Engineer: Which surface does this nanobody cover on its target, a bacterial anti-sigma factor antagonist?

The target sequence is: MKYDVTQKHNVTVIAPEGELDVSNVPELQQAFHQIVNDGKNKVVFDLNNVTYMDSSALGVLVSGLKELRKNNGTLKIANLSGNVERIFKLTRLIKFFETYASTDQAVMAFN

The starting nanobody, numbered sequentially rather than by an antibody scheme, is: QVQLQESGGGLVQAGGSLRLSCAASGNTSNIDWFGWYRQAPGKEREFVAAIDFDDRTSYADSVKGRFTISRDNAKNTVYLQMNSLKPEDTAVYYCASNFLAYWGQGTQVTVSS

Predicted structure:
């Protein structure tokens, strides 16, 4: 799985590419764990280059949110669109996550 | 691998109440999300209610104020309390878990006028 992890001010941005499914779930879960182990707790998940997410990938997002909240932080979603937005609406995950039109907006919301 | 079993459906008069249960078994240690969906004959399956790991809830507009979703984590069970039932609520009701990865077999709810 291709993904970038960058810092914008005091916020960690995860930007995966392509399809997120059971084949790359462990790698994504490890990424969240490493962020928390590095003492980071403000995370933006940038969906701009994500073309597909299945139920296991959605589970990792929820697990990541839980881990971040346990460490006095949270997870925000940026660039939710297309088929991924459809499944967020169908499951009502769109009501359970803070979502933003752009990465910059999500980062600014931590201020 | 999660198995879901609904119960509590049946025939009820308009204005009445029913409580649906959905028991989860198998690998239940990480169920962070449950949903209730329904499908009337000739219609698409539609969302009814969902509950997340923080017990935050969401409802379809058509059932808001009448239906309540809840969960009992010790029993790995999710409930749907349905009050003020209408004939339009007649459907097969399905429980789902793990963001729609697992579904129960469904339970029939029939509301007579």
């Amino acid at each position: 799985m291709k993904y970038d992890v960058t810092q914008k001010h005091n916020v960690t941005v995860i930007a995966p590419e392509g399809e997120l499914d059971v084949s790359n779930v462990p790698e994504l879960q490890q990424a969240f764990h490493q962020i928390v182990n590095d003492g980071k707790n403000k995370v933006v998940f940038d969906l701009n280059n994500v073309t597909y997410m299945d139920s296991s990938a959605l589970g990792v997002l929820v697990s990541g949110l839980k881990e971040l909240r346990k460490n006095n932080g949270t997870l925000k979603i940026a660039n939710l669109s297309g088929n991924v937005e459809r499944i967020f609406k169908l499951t009502r995950l769109i009501k359970f996550f803070e979502t933003y039109a752009s990465t910059d907006q999500a980062v600014m919301a931590f201020n | 691998q999660v198995q879901l079993q609904e119960s509590g459906g049946g025939l009820v008069q308009a204005g009445g109440s029913l409580r649906l249960s959905c028991a989860a078994s198998g690998n239940t240690s990480n169920i962070d999300w449950f949903g209730w969906y329904r499908q009337a004959p000739g219609k698409e399956r539609e969302f009814v209610a969902a509950i997340d790991f923080d017990d935050r809830t969401s409802y379809a507009d058509s059932v808001k104020g009448r239906f309540t979703i809840s969960r009992d984590n010790a029993k790995n069970t999710v409930y749907l309390q349905m009050n003020s039932l209408k004939p339009e609520d007649t459907a097969v009701y399905y429980c789902a878990s793990n963001f729609l990865a697992y579904w129960g077999q469904g339970t029939q709810v029939t509301v007579s006028s």

Analyst: A mostly helical patch, where the target's hydrophobic L58, V62, L65, L93 and F96 lie alongside its basic K66, R69, R92 and K95. Every structure and binding outcome here is computed, and none is measured.

Engineer: The binder's S58, in CDR2, rests against target R92 and hydrogen-bonds to it. What's the likely effect of S58M?

Analyst: A predicted loss in binding, so the starting design remains the incumbent, our best so far. No reliable pose emerges, though methionine may be a poor substitute for a polar group beside arginine.

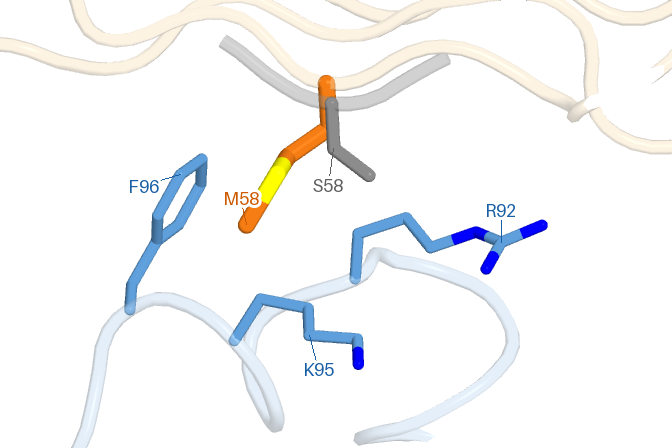
S58M beside target R92, K95 and F96, with the old side chain gray, the new one orange and target residues blue. The close-ups each come from a single predicted structure, whose polar contacts are dashed; the description keeps to bonds found in a majority of the models.

Engineer: D54, also in CDR2, forms a salt bridge with target R69. Is the D54H candidate a weaker or stronger partner?

Analyst: Far weaker, by prediction. Its placement is uncertain, but a mostly neutral histidine would probably forfeit the charge pairing.

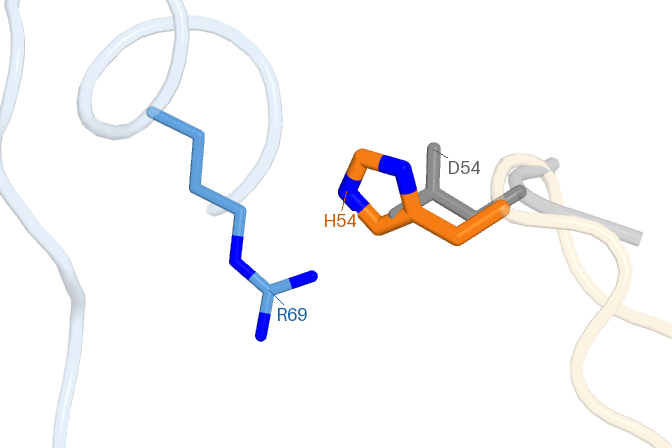
D54H beside target R69.

Engineer: Back to binder S58 and its hydrogen bond to target R92. Is binding diminished with S58E?

Analyst: No, it is predicted to be enhanced, and S58E joins the incumbent. Glutamate lies against target R92 and also reaches K95 and F96. An acid plausibly suits these basic neighbours, although no salt bridge appears.

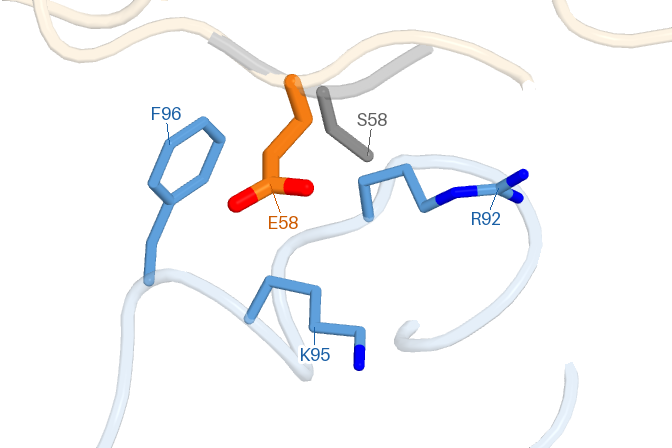
S58E beside target R92, K95 and F96.

Engineer: F99, in CDR3, nestles among target L58, G59, V62 and L93. What is F99L likely to do?

Analyst: The prediction is a large loss in binding. Leucine touches the same residues, but binder W33 loses its hold on target T91, and binder D32 leaves target V62. A new hydrogen bond from D32 to target S63 and a salt bridge from binder E58 to target R92 don't compensate. The larger ring may be what seats the neighbouring loop.

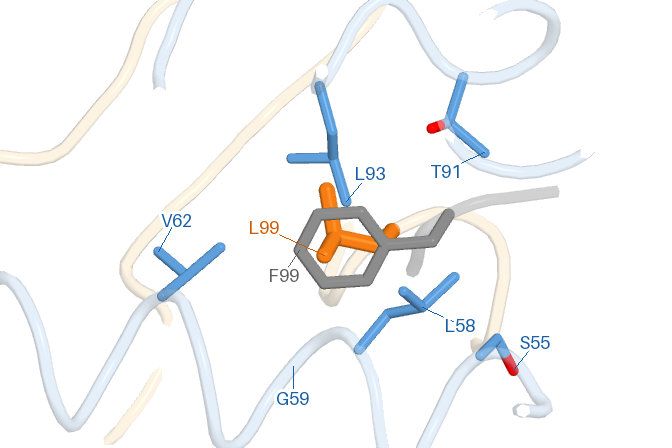
F99L among target S55, L58, G59, V62, T91 and L93.

Engineer: D32, in CDR1, touches target V62 and forms a salt bridge with K66. Does D32S make a weaker or stronger partner?

Analyst: Weaker, as modelled. Serine only grazes V62, so it seems to surrender the salt bridge and offer little in return.

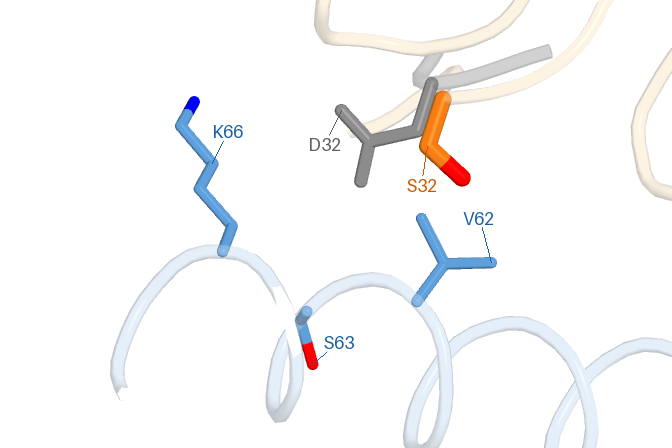
D32S near target V62, S63 and K66.

Engineer: R56, in CDR2, lies against target F96 and hydrogen-bonds to its backbone, close to the like charge of target R69. Is binding diminished with R56L?

Analyst: Yes, predicted binding falls sharply. There is no dependable pose to inspect, but losing the hydrogen bond may cost more than relieving the repulsion saves.

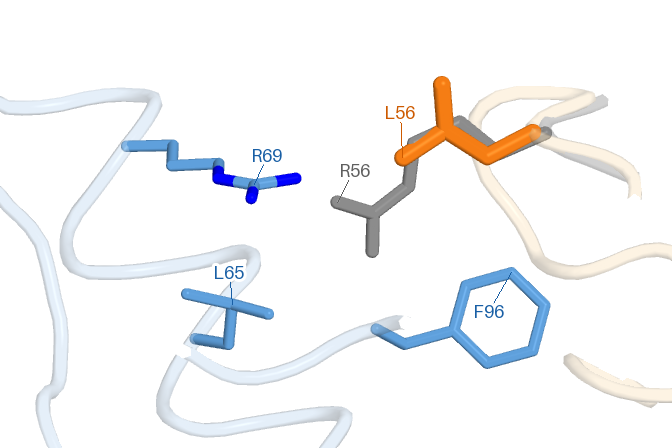
R56L near target L65, R69 and F96.

Engineer: What's the likely effect of R56I, replacing that same arginine against target F96?

Analyst: A large predicted loss, also without a trustworthy pose. Isoleucine branches differently from leucine, but neither has arginine's reach or its side-chain hydrogen-bond donors, which could explain both results.

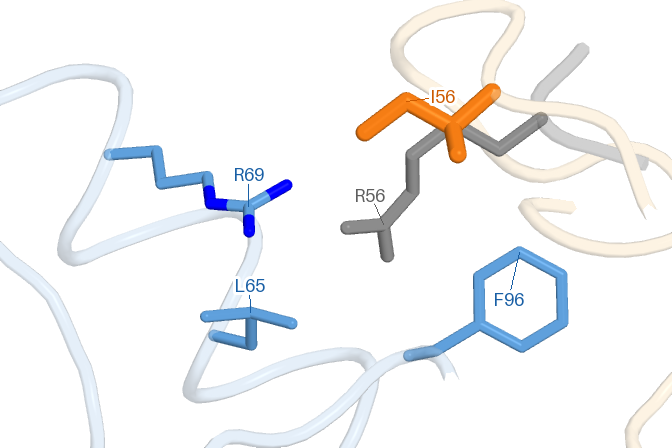
R56I near target L65, R69 and F96.

Engineer: The incumbent still has D32, touching target V62 and paired with K66. Is the D32L candidate weaker or stronger?

Analyst: Stronger, by prediction, so the incumbent becomes D32L/S58E. Leucine lies against target V62 and S63. Both serine and leucine give up the salt bridge, but apparently only leucine brings enough nonpolar surface to repay the loss.

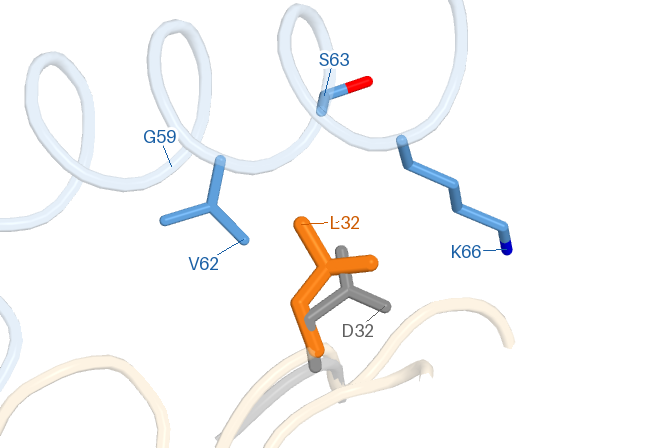
D32L near target G59, V62, S63 and K66.

Engineer: A50, in CDR2, touches target F96. Does A50L diminish binding?

Analyst: Yes, computed binding drops steeply. Leucine contacts target R92 as well as F96, binder E58 gains salt bridges to target R92 and K95, and binder L100 meets target L90. Those gains don't explain the result. Perhaps the extra bulk strains the fit.

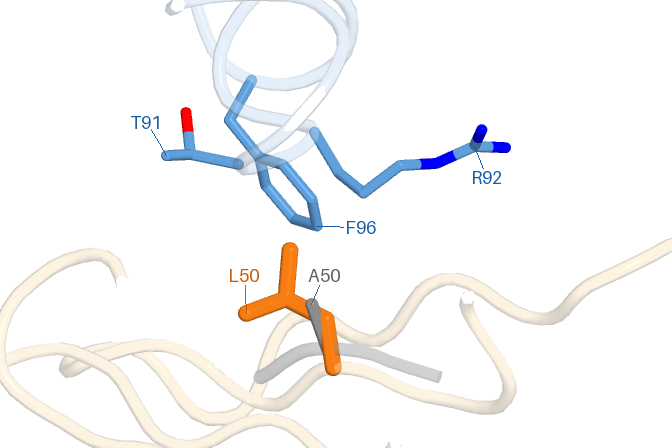
A50L beside target T91, R92 and F96.

Engineer: Binder D54 pairs with target R69. What should we expect from D54Y?

Analyst: A large loss in predicted binding. Tyrosine leans on R69 and binder L32 picks up target G59, but the salt bridge is gone. Taken with the histidine result, this suggests that the negative charge is what matters.

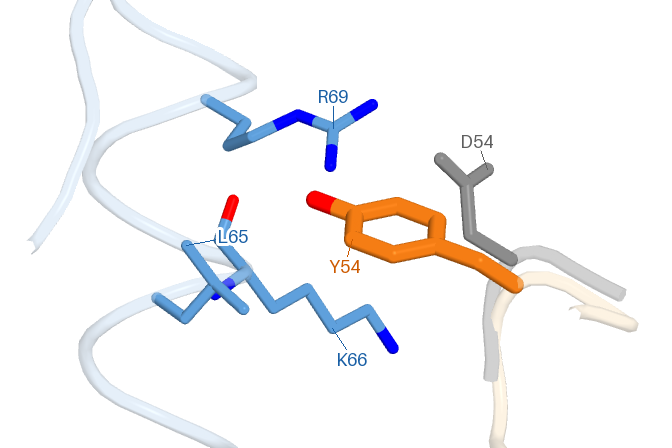
D54Y beside target L65, K66 and R69.

Engineer: With D32L now present, R56L again replaces the arginine that contacts target F96 and bonds to its backbone. Weaker or stronger?

Analyst: Far weaker, as modelled. This time there is a pose, in which leucine keeps contact with F96 but lacks the hydrogen bond. That supports the idea that nonpolar contact alone is insufficient here.

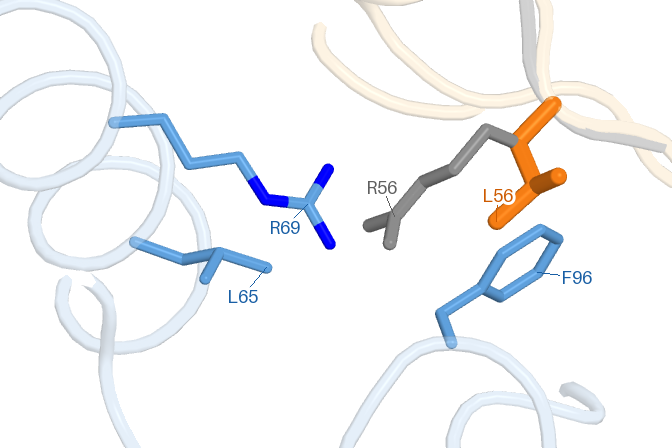
R56L in the D32L/S58E background, near target L65, R69 and F96.

Engineer: D52, in CDR2, also sits against target F96. Is binding diminished in the D52L candidate?

Analyst: No, the prediction improves, making D32L/D52L/S58E the incumbent. Leucine has the same partner, F96. The likely benefit is a better chemical match, since an aspartate must shed bound water to sit against a nonpolar ring, while leucine is readily buried.

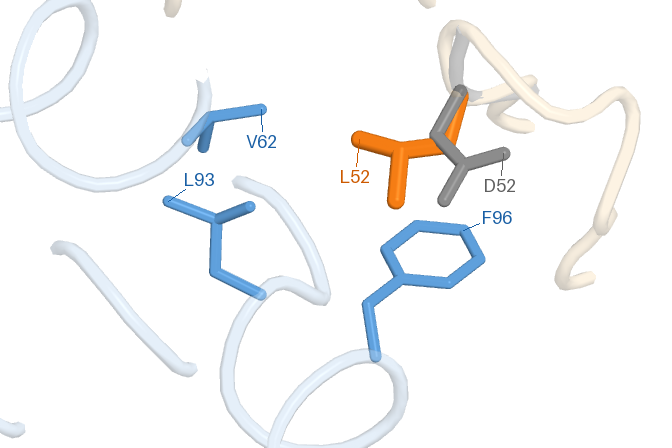
D52L near target V62, L93 and F96.

Engineer: Binder E58 touches target R92, K95 and F96. What's the likely effect of E58D?

Analyst: No real change is predicted, so glutamate stays. The shorter aspartate forms a salt bridge with R92 and keeps K95 but loses F96. The trade seems even, and either acid appears to serve.

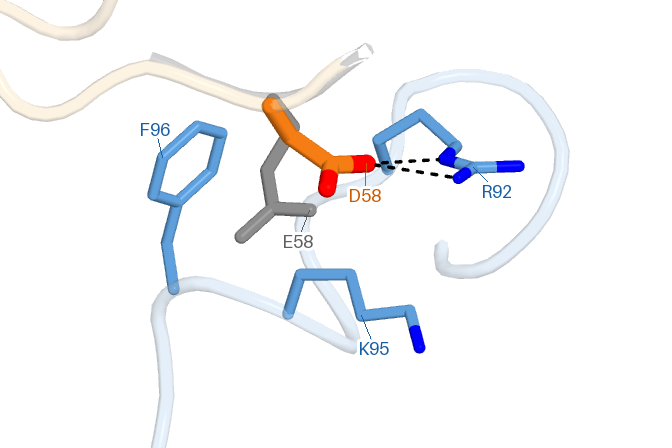
E58D beside target R92, K95 and F96.

Engineer: N30, in CDR1, only brushes target K66. Does N30I give a weaker or stronger partner?

Analyst: Neither, by prediction, and the incumbent stands. Isoleucine finds no consistent contact with the target, so its hydrophobic surface probably has nothing to cover.

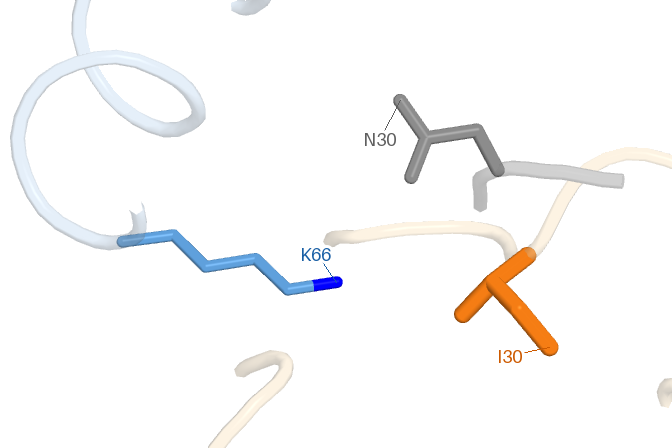
N30I near target K66.

Engineer: W33, in CDR1, presses against target T91 and hydrogen-bonds to its backbone. Is binding diminished with W33R?

Analyst: Yes, severely in the prediction, and no convincing pose emerges. Arginine can donate hydrogen bonds too, but presumably cannot replace a broad, rigid ring that supplies packing while holding its donor in place.

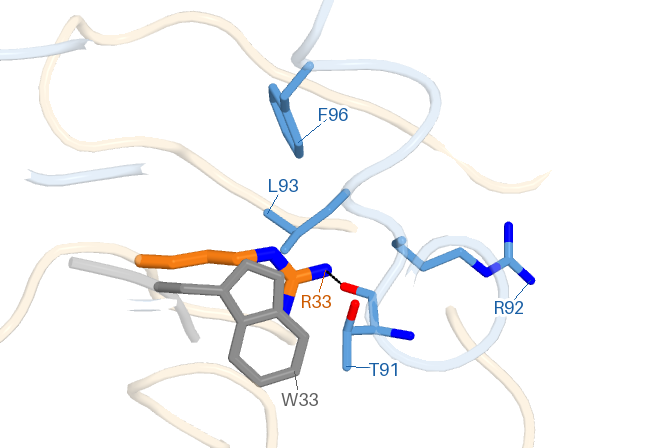
W33R near target T91, R92, L93 and F96.

Engineer: N98, in CDR3, makes glancing contact with target S55. What is N98F likely to do?

Analyst: Computed binding is about the same, so the mutation isn't kept. Phenylalanine contacts target S55 and S56, and the backbones of binder F98 and F99 hydrogen-bond to S55. The contacts don't explain why this brings no gain.

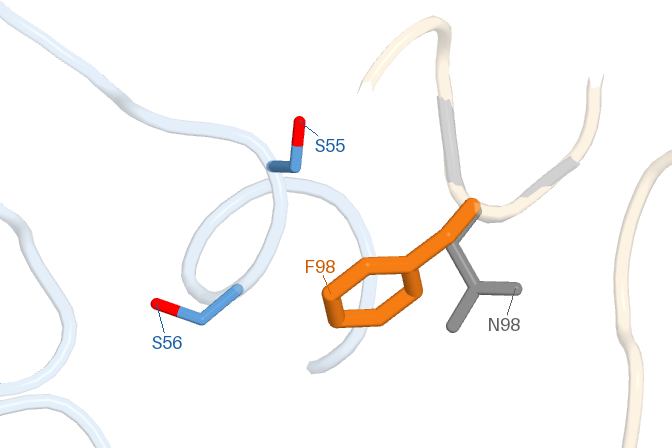
N98F beside target S55 and S56.

Engineer: T57, in CDR2, scarcely reaches target F96. Is the T57S candidate weaker or stronger?

Analyst: Neither, as modelled, so threonine stays. Serine skims F96 just as lightly, suggesting that the missing methyl group does little at the interface.

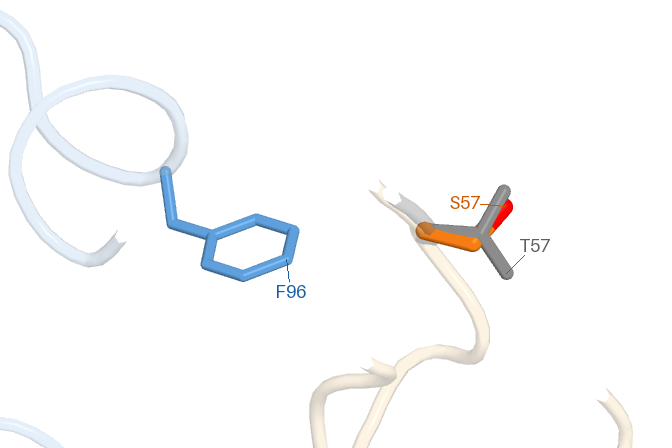
T57S near target F96.

Engineer: Which design comes out best overall?

Analyst: D32L/D52L/S58E, which is predicted to bind far better than the starting nanobody and has a confidently modelled interface.

Its sequence is: QVQLQESGGGLVQAGGSLRLSCAASGNTSNILWFGWYRQAPGKEREFVAAILFDDRTEYADSVKGRFTISRDNAKNTVYLQMNSLKPEDTAVYYCASNFLAYWGQGTQVTVSS

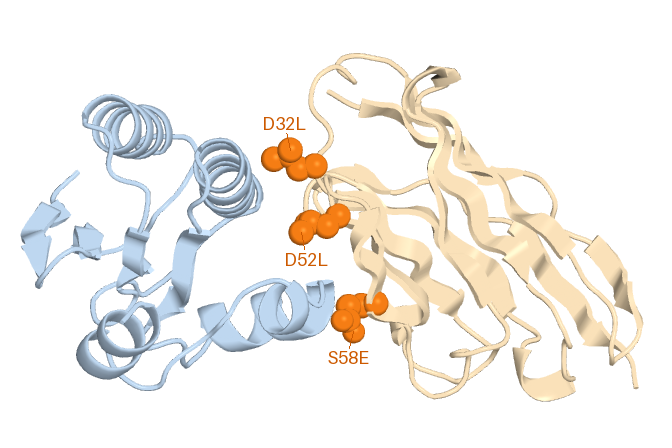
The whole final complex, with the target pale blue, the binder pale orange and the side chains changed by D32L/D52L/S58E as orange spheres.

Engineer: So what does this target want from a binder?

Analyst: The predictions favor nonpolar side chains over its hydrophobic patch, with leucine at binder position 32 against target V62 and at 52 against target F96. They also favor keeping the binder's aromatic F99 among target L58, G59, V62 and L93, and its W33 on target T91. Binder Y37, F47, F53 and L100 contact the target too, though no mutation tests them.

For the polar contacts, they favor aspartate at binder position 54 facing target R69, either acid at 58 near target R92 and K95, and arginine at 56 to reach the backbone of target F96, despite the like charge nearby.

They disfavor enlarging binder A50 to leucine, shrinking F99 to leucine, and putting serine at 32, arginine at 33 or methionine at 58. They also disfavor removing the charge at 54 or making 56 aliphatic. The changes at the binder's marginal positions 30, 57 and 98 make little predicted difference. Throughout, matching each side chain to its neighbours appears to matter more than simply adding contacts.